# Side-chain replacements in a minibinder against an archaeal 16S rRNA aminocarboxypropyltransferase

The binder covers a patch of archaeal 16S rRNA aminocarboxypropyltransferase formed mainly by a helix and neighboring loops. Tryptophan, threonine, valine, methionine, proline and tyrosine make up a largely nonpolar surface, accompanied by an arginine and two glutamates.

Target sequence: MNLHVRYEGDDDPDKCTAKKLSRFELATLHSTDRATPYGVVLNPHAEQALSPADATVSDRLVALDCSWESAREAQFSVDGEHRALPFLVAANPVNYGKPFQLTTVEALAAGLCILGDREHASRILSKFRWGETFLVMNEEPLRRYADCEDSSEIVAVQQEYLDRE

Starting binder, 84 residues: SRILREFRRRHRMVYARILHYLAMKYIPDDDEEDDEDDLGDEEYQRRKKQYKKDILAILKEEEIKGGGYLKEFADAMADKILNN

Predicted complex (target, then binder):
Amino acid sequence: MNLHVRYEGDDDPDKCTAKKLSRFELATLHSTDRATPYGVVLNPHAEQALSPADATVSDRLVALDCSWESAREAQFSVDGEHRALPFLVAANPVNYGKPFQLTTVEALAAGLCILGDREHASRILSKFRWGETFLVMNEEPLRRYADCEDSSEIVAVQQEYLDRE
Amino acid sequence: SRILREFRRRHRMVYARILHYLAMKYIPDDDEEDDEDDLGDEEYQRRKKQYKKDILAILKEEEIKGGGYLKEFADAMADKILNN
Repeated sequence: MNLHVRYEGDDDPDKCTAKKLSRFELATLHSTDRATPYGVVLNPHAEQALSPADATVSDRLVALDCSWESAREAQFSVDGEHRALPFLVAANPVNYGKPFQLTTVEALAAGLCILGDREHASRILSKFRWGETFLVMNEEPLRRYADCEDSSEIVAVQQEYLDRE
Repeated sequence: SRILREFRRRHRMVYARILHYLAMKYIPDDDEEDDEDDLGDEEYQRRKKQYKKDILAILKEEEIKGGGYLKEFADAMADKILNN
């Protein structure tokens, strides 16, 4: 999978996992919706959950590193198959332990795991001292999601974790 | 390491806590300082002793029992962090 980020920019470079990935040549940043290439787009507003079935859709995985409002508009202006990540727990220092509040590198790593490339996910996370923790915390759900056939199975599996909350 | 995998299987969230704590405390955030020389044997053992102390304190706080098994885990986990 080739990794891409629709990047809106911000004034705090210390929080930008997308910029770090770009610096290490692990992802390509795009400054506009139109410049962002077609692919599987990780978007929290998408109605369809990401599943292993999406591995044949494109060789590009795209993360949205932009505001909540911009991500809503991206459904119409960023070309691709938009998918929501299922239930996962953040390891990043800002949102440690919180459901769904993943940073860009965590989102890309989760997408790679579900699409069958855990080695690639581990490689991008290795640039962050808390990155391995994300894989350890989410080991069981990520393994089960990767064993699903489609989005319906992903939704069924995540419900088990949501019911525990 | 077999002991690390077994502990992780049995105590996944405690393993994650220990891993996260040691990584945030002892691994530099900035890669600019990752050009440190190979640790001399004395410095390696000094750091390992401190990491093992931290690990055992967390295991005690989490009320994980196991005696010698936990010391073996702490030894392997400290080496994992030091060898990155």

The binder's second helix supplies most of the starting interface, running from target V136 and M137 past T133 and W130 to R129. All structures and outcomes here are computed predictions, and none has been measured. Each design is compared with the parent sequence, meaning the best one found up to that point.

## H20->F + D29->G

When H20->F + D29->G is modeled, the complex is stabilized. Binder H20, in helix 2, lies against target Y96, W130 and T133 and hydrogen-bonds to T133. Phenylalanine gives up that bond but keeps these neighbors and reaches target P93. In the following loop, G29 loses the aspartate's salt bridge to target R129. Binder L19 also gains target T133, while binder M24 leaves target W130. Better nonpolar packing may outweigh the lost polar bonds, although neither replacement is tested alone. Both are carried forward.

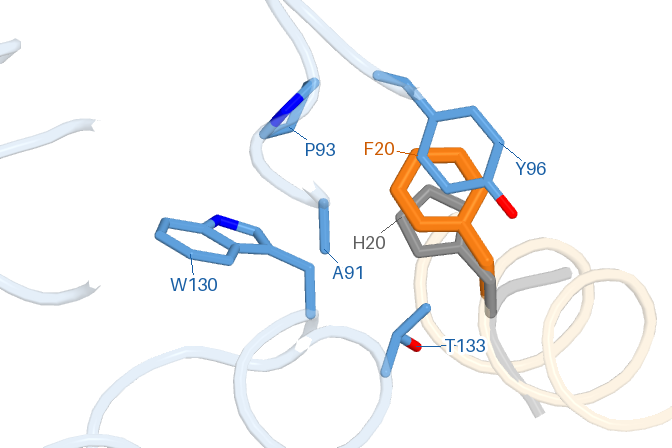
H20->F, with the old side chain in gray, the new one in orange, and target A91, P93, Y96, W130 and T133 in blue. The close-ups each come from a single predicted structure, whose polar contacts are dashed; the discussion ignores those that don't recur across predictions.

## A16->L + M24->Q

If A16->L + M24->Q were made, binding would probably be severely compromised. In helix 2 of the parent sequence, A16 rests on target V136, and M24 on target P93 and R129. The variant cannot be placed reliably on the target. Leucine may crowd a tight spot, glutamine may be too polar, or both.

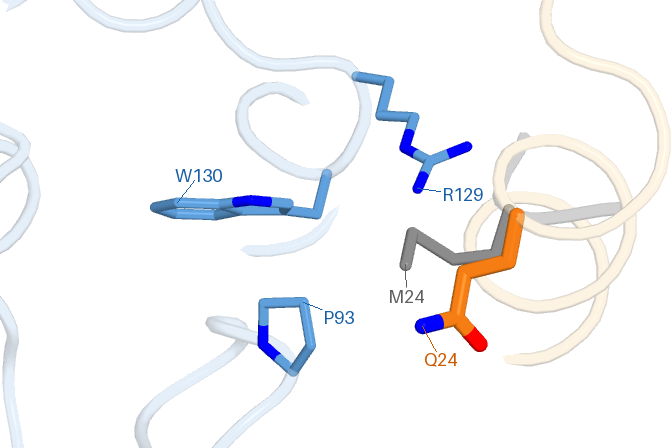
M24->Q, overlaid on the parent pose, with target P93, R129 and W130.

## M24->E

Predicted affinity after M24->E stands far below that of the parent sequence. Glutamate still touches target P93 and R129 and adds a salt bridge to R129, but the backbone hydrogen bond to that arginine disappears. The new charge pair apparently cannot repay the lost bond and the cost of drawing a carboxylate out of water beside a proline.

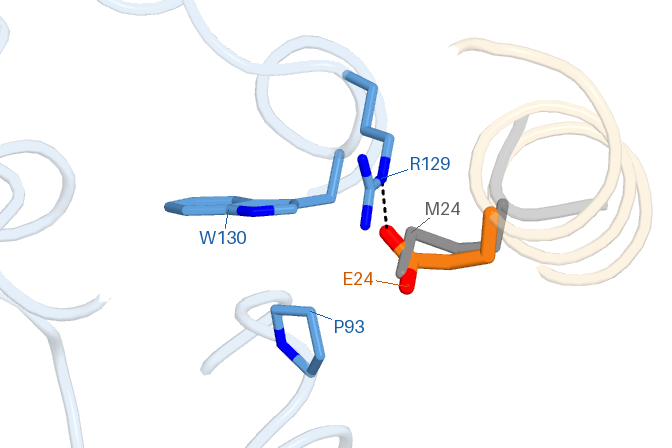
M24->E beside target P93, R129 and W130.

## A16->K

In the model, A16->K seems highly unfavorable to binding. The parent's alanine fits against target V136, whereas the lysine variant has no dependable bound arrangement. A long, charged side chain probably finds little room where the binder and target helices meet.

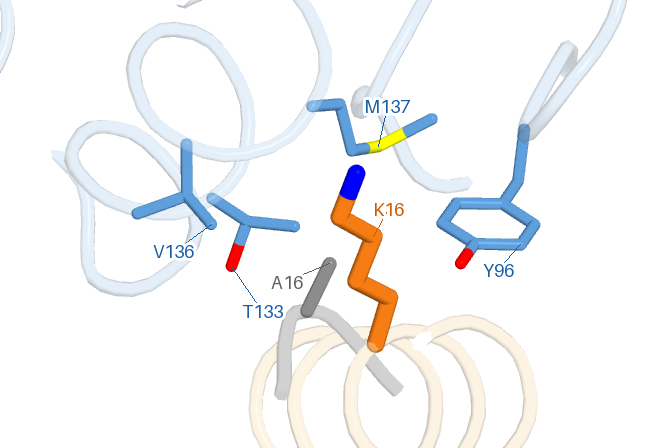
A16->K with target Y96, T133, V136 and M137.

## K52->M

The K52->M mutant is classified by prediction as affinity-enhancing. Neither lysine nor methionine at this position in binder helix 3 makes lasting contact with the target, so the contacts do not explain the gain. An effect on the binder's own fold is possible. M52 joins the parent sequence.

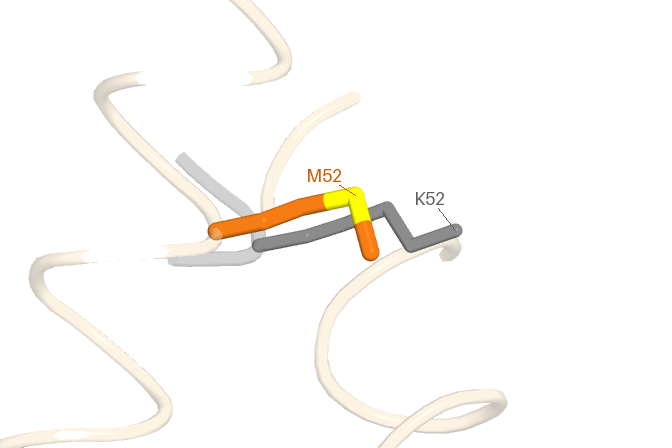
K52->M, with no target residue near enough to draw.

## A16->S

Modeling A16->S greatly destabilizes the complex. Both alanine and serine only graze target Y96, T133, V136 and M137, but binder M13 loses its packing against target M137. Serine adds little bulk, which suggests that this mostly nonpolar spot also penalizes polarity.

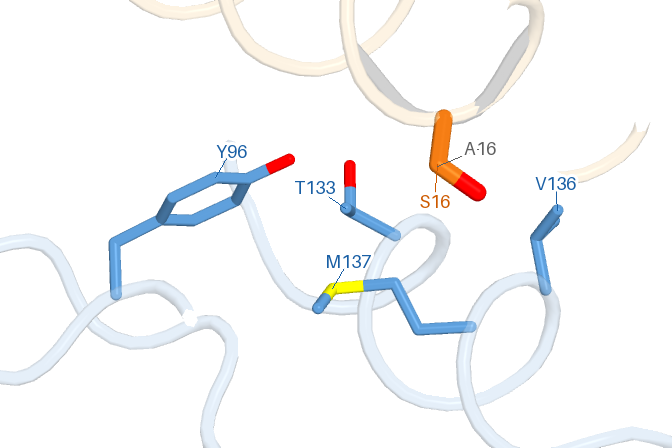
A16->S among target Y96, T133, V136 and M137.

## L19->D

L19->D would probably impair binding severely. The leucine, in binder helix 2, leans on target E132 and T133, and the aspartate variant yields no trustworthy pose. Likely causes are the loss of nonpolar surface and a negative charge placed beside target E132.

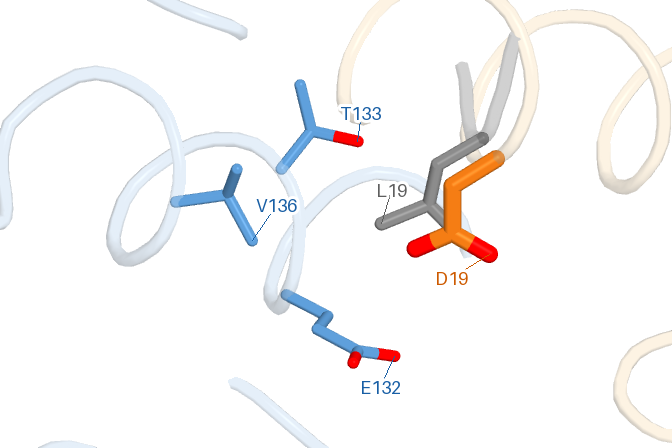
L19->D, overlaid on the parent pose, with target E132, T133 and V136.

## I27->L

Computed affinity after I27->L stands above that of the parent sequence. In this binder loop, both isomers lie against target R129 and form a backbone hydrogen bond to it. Farther away, binder R8 gains a salt bridge to target E139. The local contacts do not explain the improvement, although leucine's lack of beta branching may suit the loop. L27 is retained.

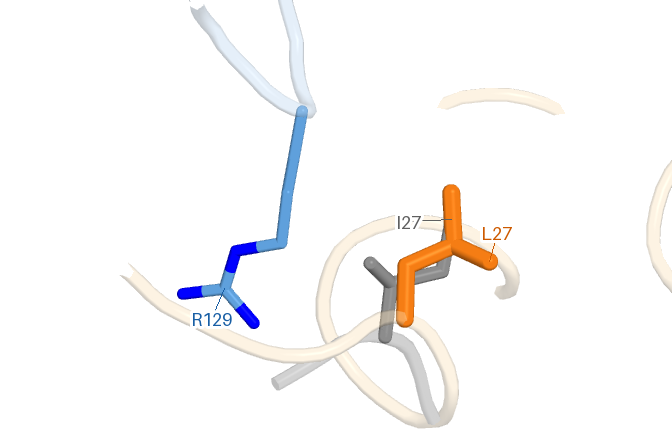
I27->L next to target R129.

## I55->A

Placed in the parent sequence, I55->A appears strongly unfavorable to predicted binding. I55, in binder helix 3, has no persistent target contact, yet shortening it leaves the binding mode uncertain. Its bulk may support the fold that presents helix 2.

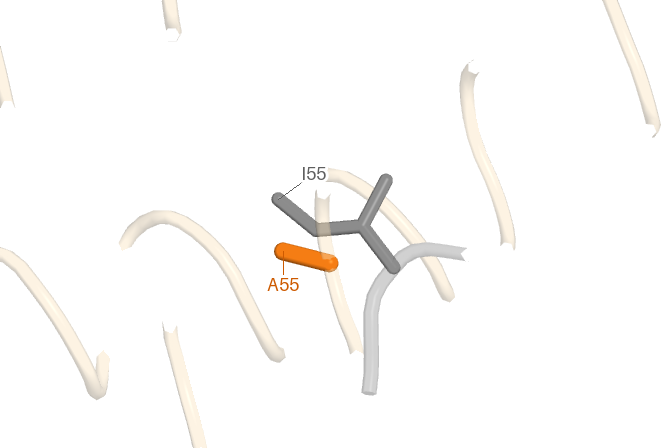
I55->A, overlaid on the parent pose, with no target residue close enough to show.

## F20->L + L27->K

The F20->L + L27->K mutant is predicted to be strongly affinity-reducing. Binder L20 keeps target Y96, W130 and T133 but loses P93. Binder K27 preserves the packing and backbone bond with target R129, and binder P28 adds another backbone bond there, while binder R8 slips off target V136. Loss of the aromatic ring and a positive charge beside arginine could each contribute.

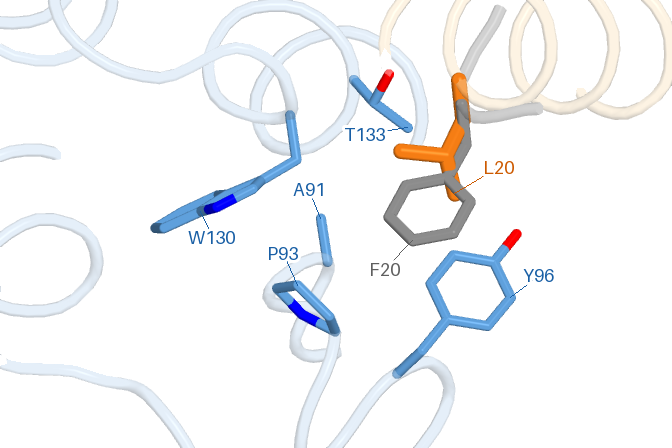
F20->L with target A91, P93, Y96, W130 and T133.

## D37->E + I55->A

When D37->E + I55->A is modeled, the complex is greatly destabilized. Neither D37, in a binder loop, nor binder I55 steadily touches the target, and the variant has no well-defined placement. I55->A alone is enough for a large loss, so little can be learned about D37->E.

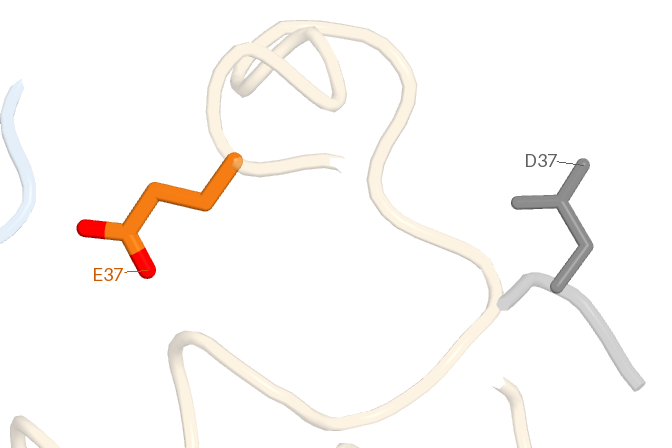
D37->E, overlaid on the parent pose, with no target residue in drawing range.

## M24->D + P28->E

With M24->D + P28->E, binding would probably be much weaker. Binder M24 contacts target P93 and R129, and the loop residue P28 brushes that same arginine. No convincing complex emerges for the variant. The result resembles that for glutamate at binder position 24, though removing proline may also loosen the loop.

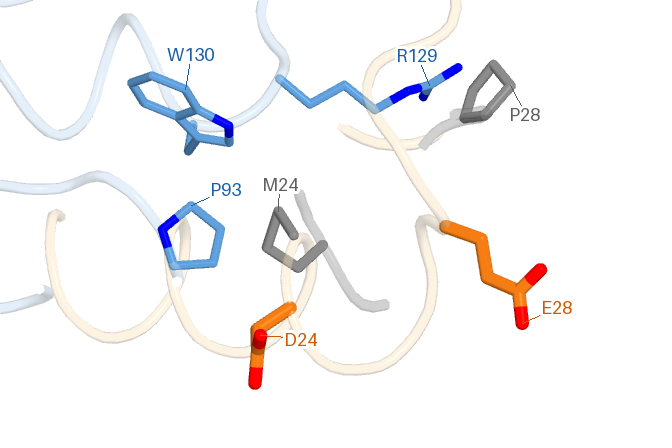
M24->D + P28->E with target P93, R129 and W130.

## F20->H + G68->E

Expected affinity after F20->H + G68->E falls far below that of the parent sequence. Histidine recovers the hydrogen bond to target T133 but loses P93, and binder L19 parts from target T133. Binder R12 gains a hydrogen bond to the backbone of target M137, and binder A16 closes on target V136. Position 68, in binder helix 4, has no stable target contact with either residue. Poorer packing around the histidine is plausible, but glutamate could also disturb the fold.

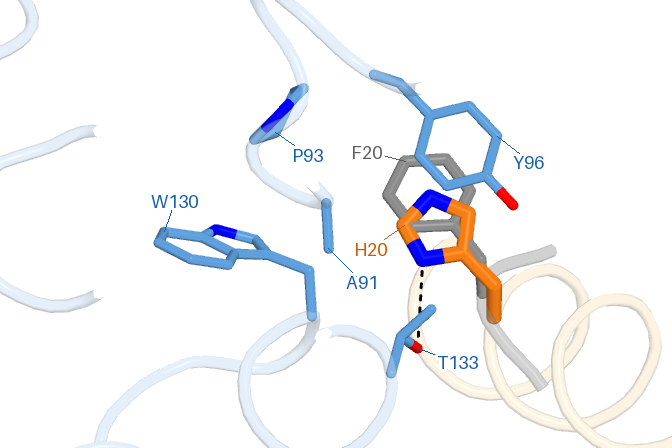
F20->H with target A91, P93, Y96, W130 and T133.

## F20->Y

F20->Y seems inconsequential for modeled binding. Tyrosine holds target Y96, W130 and T133 while losing P93. The proline contact therefore looks dispensable, and a six-membered aromatic ring may be what matters. The parent sequence keeps F20.

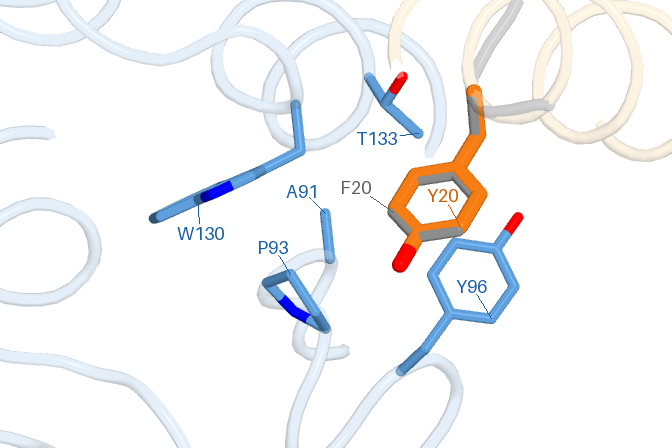
F20->Y with target A91, P93, Y96, W130 and T133.

## F20->H + L27->I

Prediction classifies F20->H + L27->I as strongly affinity-reducing. Histidine again trades target P93 for a hydrogen bond to T133, with the same shifts at binder R12, A16 and L19. Isoleucine keeps the contacts with target R129. Undoing the favorable I27->L should cost something, but the size of the loss suggests that histidine contributes too.

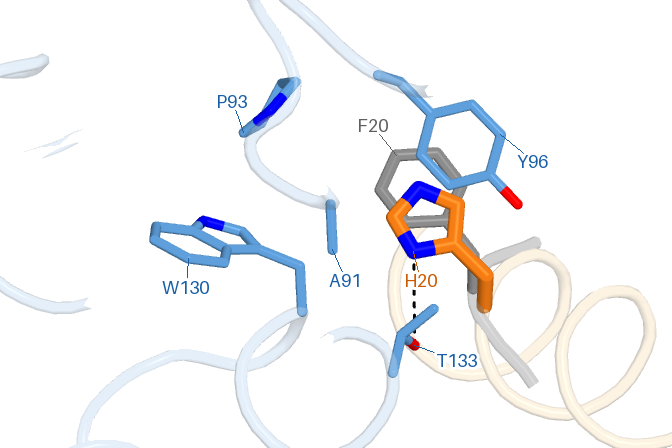
F20->H facing target A91, P93, Y96, W130 and T133.

## E42->A

When E42->A is modeled, the stability of the complex is essentially unaffected. This position in binder helix 3 makes no sustained target contact before or after. Binder R8 loses its salt bridge to target E139 without evident cost, suggesting that the pair contributes little. The replacement is not adopted.

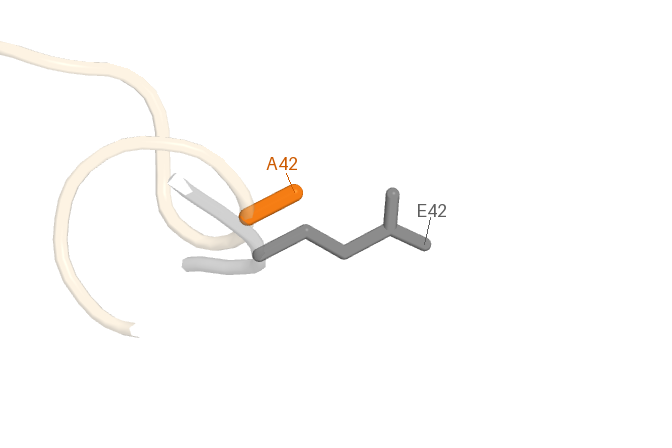
E42->A, with no target residue near enough to draw.

## H20->F + I27->L + D29->G + K52->M

The best design carries these four replacements. It is predicted to bind far better than the starting binder, with a confidently modeled interface.

Final sequence: SRILREFRRRHRMVYARILFYLAMKYLPGDDEEDDEDDLGDEEYQRRKKQYMKDILAILKEEEIKGGGYLKEFADAMADKILNN

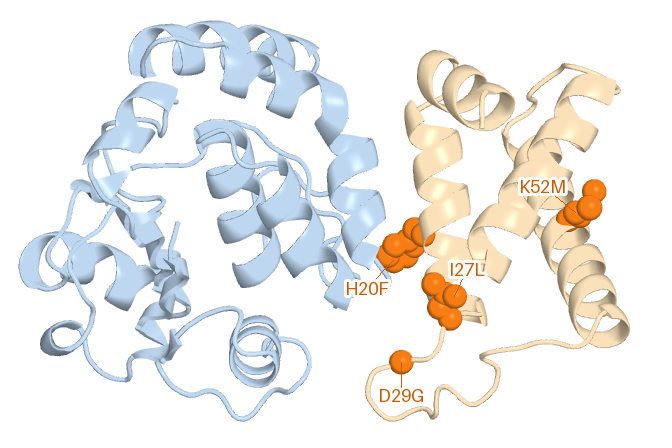
The whole final complex, with the target in pale blue, the binder in pale orange, and side chains that differ from the start as orange spheres.

The predictions favor a binder helix that presents a nonpolar face to this target. Binder position 20 prefers phenylalanine or tyrosine against target Y96, W130 and T133. Binder position 16 favors small, nonpolar alanine, position 19 leucine against target E132 and T133, and position 24 methionine against target P93 and R129. The backbones of binder residues 24 and 27 hold that arginine, with leucine preferred to isoleucine at 27. Binder R8, R12, M13 and Y15 cover target V136 and M137, while binder D30 and K80 pair with target K20 and E132, respectively, though none of these positions is varied.

Away from the interface, the predictions favor methionine at binder position 52 and keeping the bulky isoleucine at 55. They disfavor long or polar side chains at 16, acidic ones at 19 and 24, and probably histidine at 20. On this surface, designs that exchange a nonpolar side chain for an added hydrogen bond or salt bridge are predicted to fare worse.